# Mutating a minibinder against a Xanthomonas DUF4347 domain-containing protein

Target sequence: MLIYVGLDGDQADQRGAKLKALQSHFGENQSHALTLLDAASLSPSNKTRGKRLVINSHGNVNVFAGLAPEAFLQQLLAKGLGKESFEEIVLMACQVGAQSQTNSIANNFAKDLKRLLVGHGILAKLYAPRGTLTYLVHTEQKLGQTFYVVDSMHIACPERNYPLAEGLLLVQ

Starting binder sequence: MEELLKKAKEVAKEYKKYIEENGIDADLIVVVYNSETGEYVAVPLESEGQFLIVDDASLIVYFKPDGSLFAVITREPKKRR

All structures and binding outcomes described here were predicted by computer rather than measured.

## The binder's strands and their neighboring loops

The first mutant changed R to Q at position 75, a binder strand site with no lasting contact with the target. It ranked better than the starting design and became the running best. The glutamine made no steady contact either, so the interface offered no explanation.

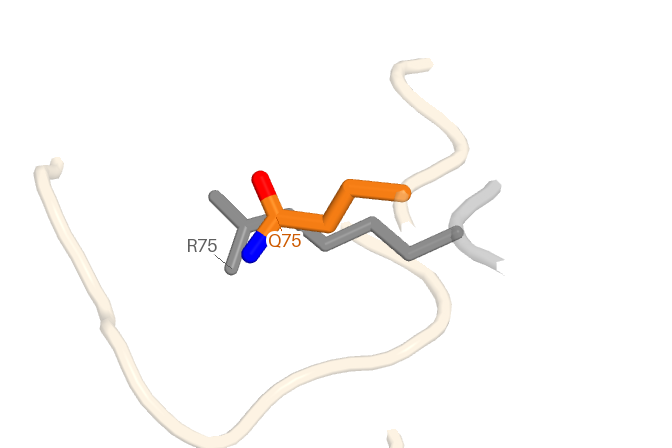
R to Q at position 75, with the old side chain gray and the new one orange; target residues, blue in other close-ups, are too distant to appear. Dashes in these pictures mark polar contacts in a single prediction; the text follows the consensus of the predictions, so the two can differ.

Next came Q to V at position 50 with K to I at position 78, both in loops. Q50 had rested on target L136 and hydrogen-bonded to D151. K78 had touched target D8, formed a salt bridge with D10 and a hydrogen bond with Q14, and made a backbone hydrogen bond with H58. The pair was computed to be unfavorable. V50 retained only target L136, I78 only lay against target H58, and binder L45 slipped off L136. Losing the polar bonds probably hurt, though neither mutation was isolated.

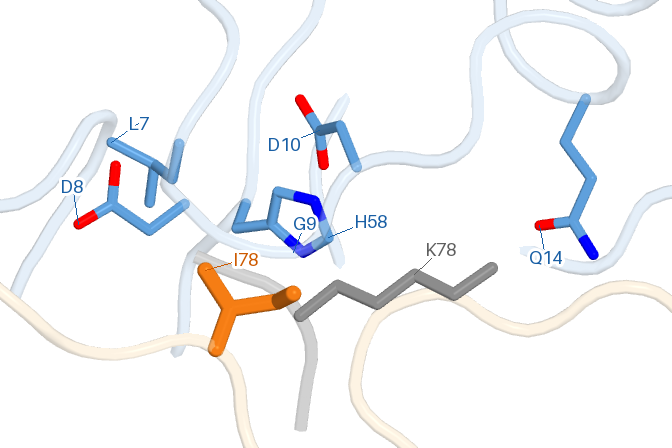
K to I at position 78, near target D8, D10, Q14 and H58.

Q to E at position 50 put an acid in place of the amide that bonded to target D151. The ranking hardly moved, and Q50 stayed. E50 still touched target L136 but set its negative charge beside D151. Binder L45 again lost L136, suggesting that neither this contact nor the hydrogen bond was indispensable.

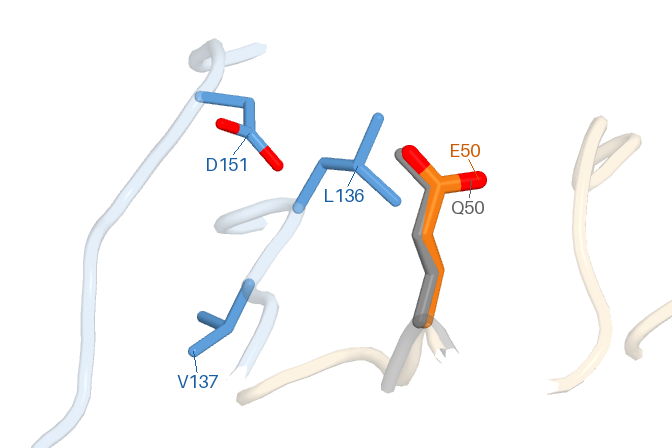
Q to E at position 50, with target L136, V137 and D151.

Another mutant combined E to A at position 39 with Q to R at position 50. The old residues had hydrogen-bonded to target Q101 and D151, respectively. The modelled interaction got weaker. R50 formed a salt bridge with target D151 and leaned on L136 and V137, but A39 had no stable partner and binder L45 lost L136. The new charge pair apparently could not offset the other changes.

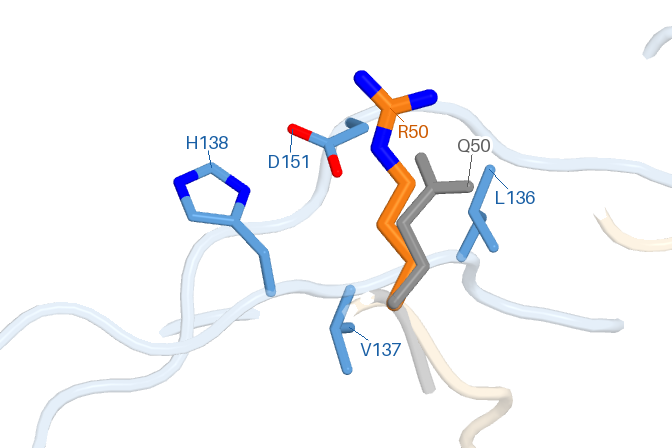
Q to R at position 50, beside target L136, V137, H138 and D151.

F to T at position 51 altered a strand residue that paired backbone to backbone with target V137 and pressed against V137 and T139. It ranked far worse than the running best, and the binder could not be placed reliably on the target. Threonine generally suits strands, so loss of the large nonpolar ring was the likelier cause.

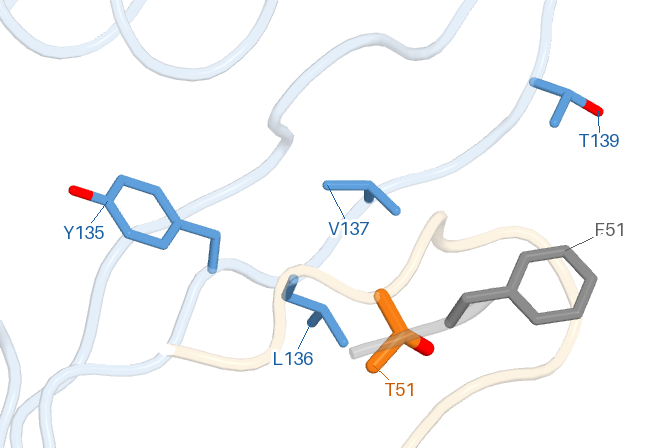
F to T at position 51, laid onto the earlier design's pose beside target Y135, L136, V137 and T139.

L to Y at position 45 was paired with K to N at position 78. L45 had touched target L136, while K78 had engaged target D8, D10, Q14 and H58. The calculation strongly disfavored this mutant and gave no trustworthy arrangement of the complex. Added bulk at 45, lost charge and reach at 78, or both could have been responsible.

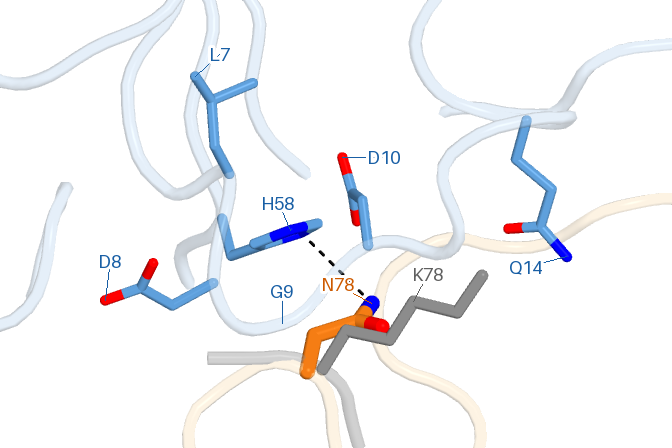
K to N at position 78, with target D8, D10, Q14 and H58.

## The binder's tail and the paired strand

R to Y at position 80 replaced a tail residue that lay against target A65. This mutation was predicted to boost binding and joined Q75 in the running best. The tyrosine kept target A65 and also reached V5 and G66. Its flat ring probably covered these small, uncharged residues better than a flexible, charged arginine had.

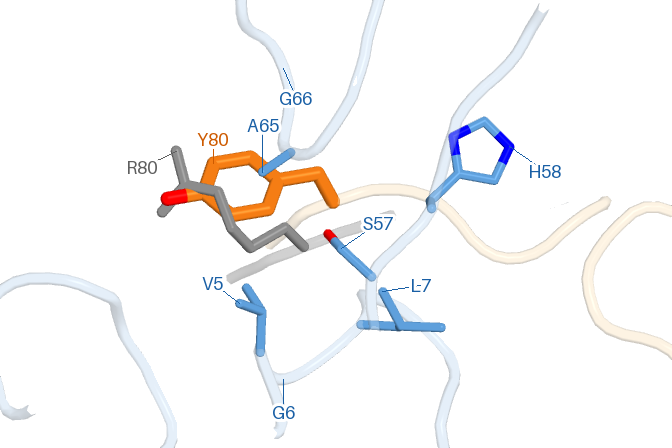
R to Y at position 80, among target residues including V5, A65 and G66.

Q to M at position 50 and F to I at position 51 were then made together. In the running best, Q50 bonded to target D151, and F51 contacted target V137, T139 and Y148. The modelled interaction got much weaker. M50 touched target L136 instead of D151, and I51 kept its backbone pairing and packing with V137 but lost T139 and Y148. Binder L52 gained target T134, while binder K78 lost target L7. As with threonine, the missing ring was a plausible cause, although methionine may have contributed.

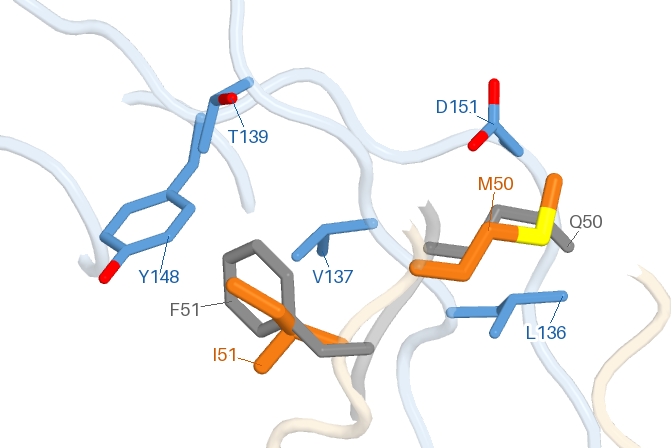
F to I at position 51 and Q to M at position 50, with target L136, V137, T139, Y148 and D151.

The following mutant carried F to Y at position 51 and K to Y at position 78. F51 had covered target V137, T139 and Y148; K78 had lain along target L7, G9 and D10, bonding to D10, Q14 and H58. It ranked worse. Y51 preserved the phenylalanine's contacts, whereas Y78 merely rested on target H58. Binder D55 and Y80 lost target L7 and V5, respectively, while binder D55 and D56 picked up target H58 and binder E36 bonded to target N60. The lost lysine network seemed the likelier cause, but the mutations were not separated.

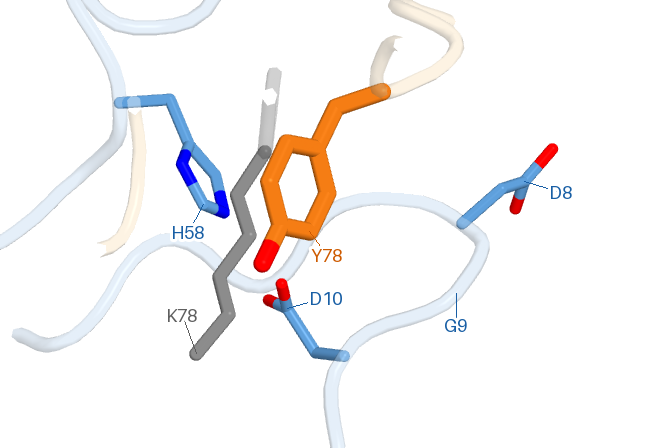
K to Y at position 78, with the old binder laid onto the new pose near target D8, G9, D10 and H58.

## Around the target strand bearing T134 and L136

L to V at position 52 came with F to K at position 70. Both were strand sites: L52 had packed against target L136, and F70 had no regular target partner. The calculation favored the pair, and both were carried forward. V52 only grazed target Y135 and L136, and K70 made no steady contact, but binder V43 gained target L136 and binder F51 gained target H138. A smaller residue at 52 may have let its neighbors settle closer, though an indirect effect of K70 remained possible.

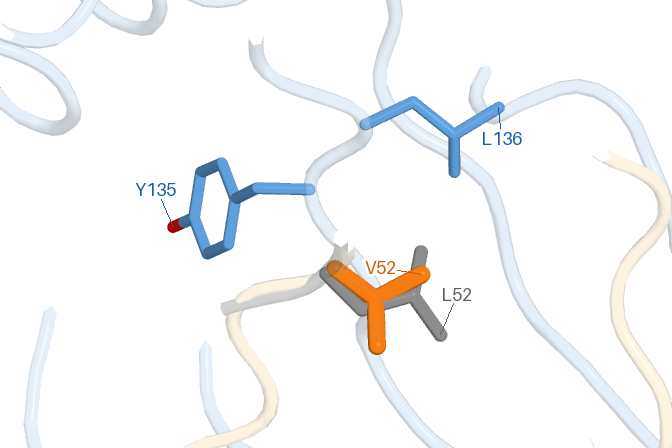
L to V at position 52, beside target Y135 and L136.

V to I at position 32 enlarged a strand residue that had no persistent target contact. Predicted binding was essentially unchanged, so valine was retained. I32 just brushed target T134, and binder P44 lost target N161. The extra carbon seemed to be tolerated without adding useful packing.

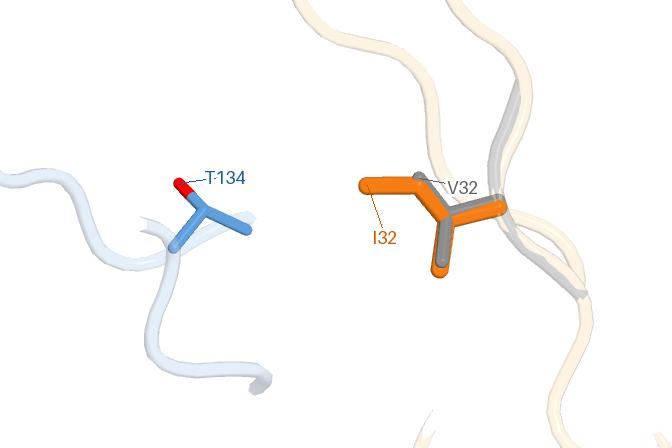
V to I at position 32, near target T134.

L to Y at position 45 returned, now with K to Y at position 79. L45 had sat on target L136, and K79 had shared a backbone hydrogen bond with target D8. The combination was predicted to diminish binding. Both contacts survived, and binder Q50 gained target V137, but binder F51 lost target H138. One of the new rings may have shifted the fit along the paired strand.

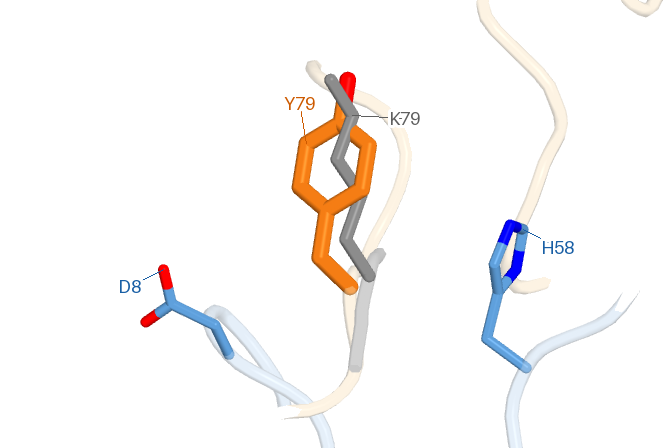
K to Y at position 79, with target D8 and H58.

V to T at position 54 swapped a methyl for a hydroxyl in a loop residue resting on target T134. It was computed to be unfavorable. T54 kept that contact and added a hydrogen bond to the backbone of target L133, but binder E39 lost its bond to target Q95 and binder K78 lost target G9. The new bond may not have repaid the cost of taking a hydroxyl out of water.

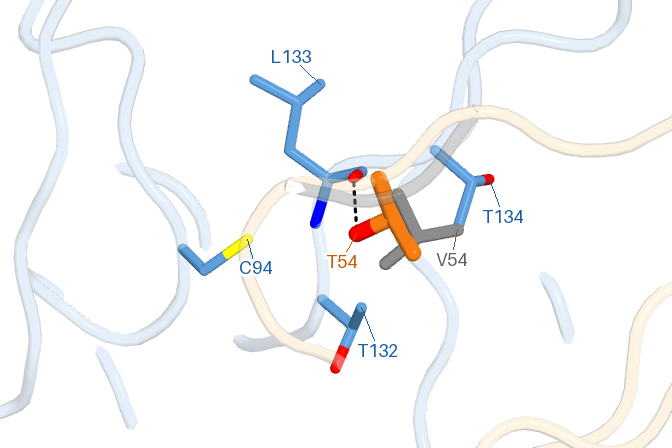
V to T at position 54, beside target C94, T132, L133 and T134.

L to Y at position 45 was then made alone, replacing the leucine that touched target L136. It ranked far worse than the running best. Y45 still met L136, and binder R81 gained a salt bridge with target D8, but binder F51 again lost target H138. Every mutant containing Y45 had fared poorly, suggesting that the bulkier ring disturbed nearby packing. The contacts did not explain why the penalty was milder alongside Y79.

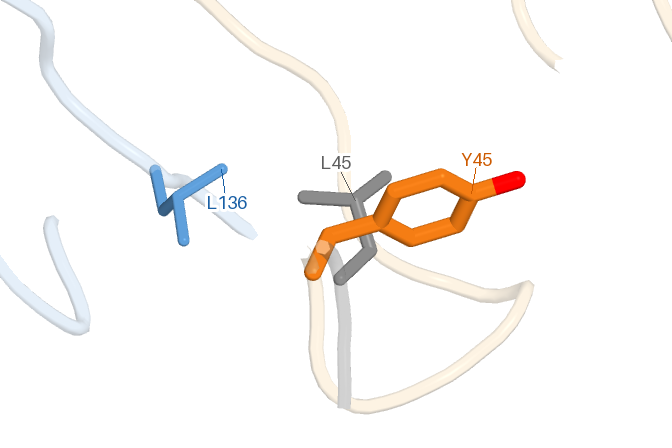
L to Y at position 45, against target L136.

## Loops near target C94 and N60

D to F at position 56 was combined with R to V at position 81. These loop residues had touched target C94 and D8, respectively. Predicted binding fell sharply. F56 contacted target C94 and T132, while V81 had no steady partner. Binder E39 lost target P158 and binder K78 lost its bond to target Q14, although binder D55 no longer sat near the like charge of target D10. Either the added bulk or the loss of a positive charge near D8 might have unsettled the interface.

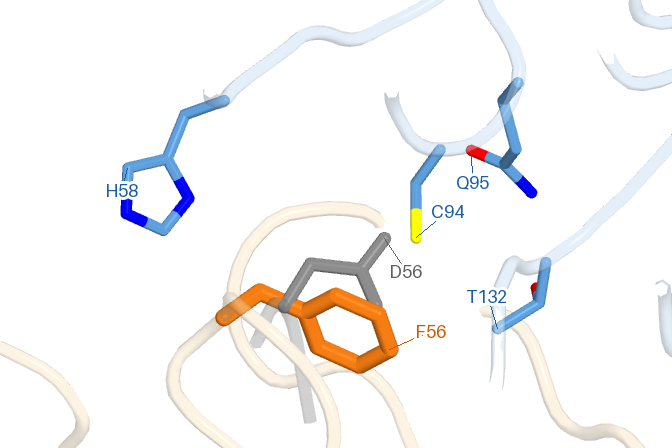
D to F at position 56, with target H58, C94, Q95 and T132.

E to R at position 36 reversed the charge of a loop residue that had no stable target contact in the running best. The calculation disfavored it. R36 only skimmed target G59 and N60, and binder K78 lost its packing against target D10. The cost may have been indirect, since the local contacts explained little.

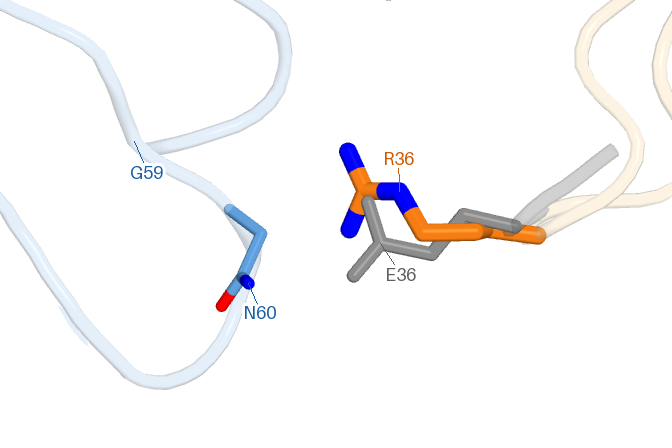
E to R at position 36, near target G59 and N60.

## The whole interface

The overall best design carried L to V at position 52, F to K at position 70, R to Q at position 75 and R to Y at position 80. It ranked far better than the start, and its interface was predicted with confidence.

Final binder sequence: MEELLKKAKEVAKEYKKYIEENGIDADLIVVVYNSETGEYVAVPLESEGQFVIVDDASLIVYFKPDGSLKAVITQEPKKYR

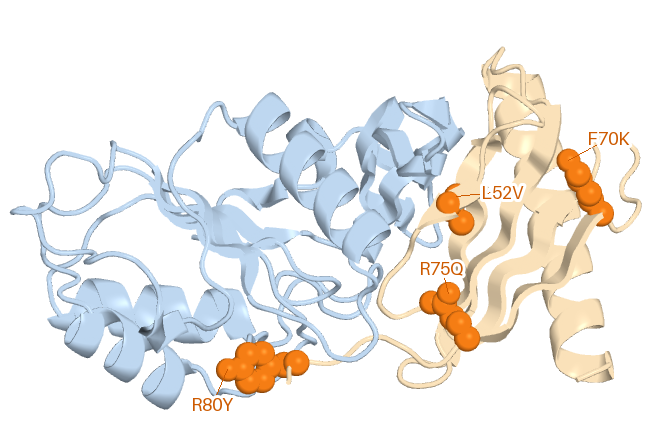
The final complex, with the target pale blue, the binder pale orange and side chains that differ from the start as orange spheres.

The predictions favored a binder whose F51 and I53 paired through their backbones with target V137 and Y135, with an aromatic ring at 51 reaching target H138, T139 and Y148. Modest nonpolar side chains surrounded this pairing: binder V43 and L45 on target L136, V54 on target T134, and the unmutated V41 on target A156 to P158. In the tail, the preferred designs had a long, positive lysine at 78 for target D10 and Q14, and a tyrosine ring at 80 over target V5, A65 and G66. Position 50 accepted glutamine or glutamate.

By the same predictions, the single mutations to avoid were tyrosine at 45, threonine at 51 or 54, and arginine at 36. On the less direct evidence of paired mutations, they also argued against isoleucine at 51, replacing K78, and exchanging both D56 and R81 for nonpolar residues.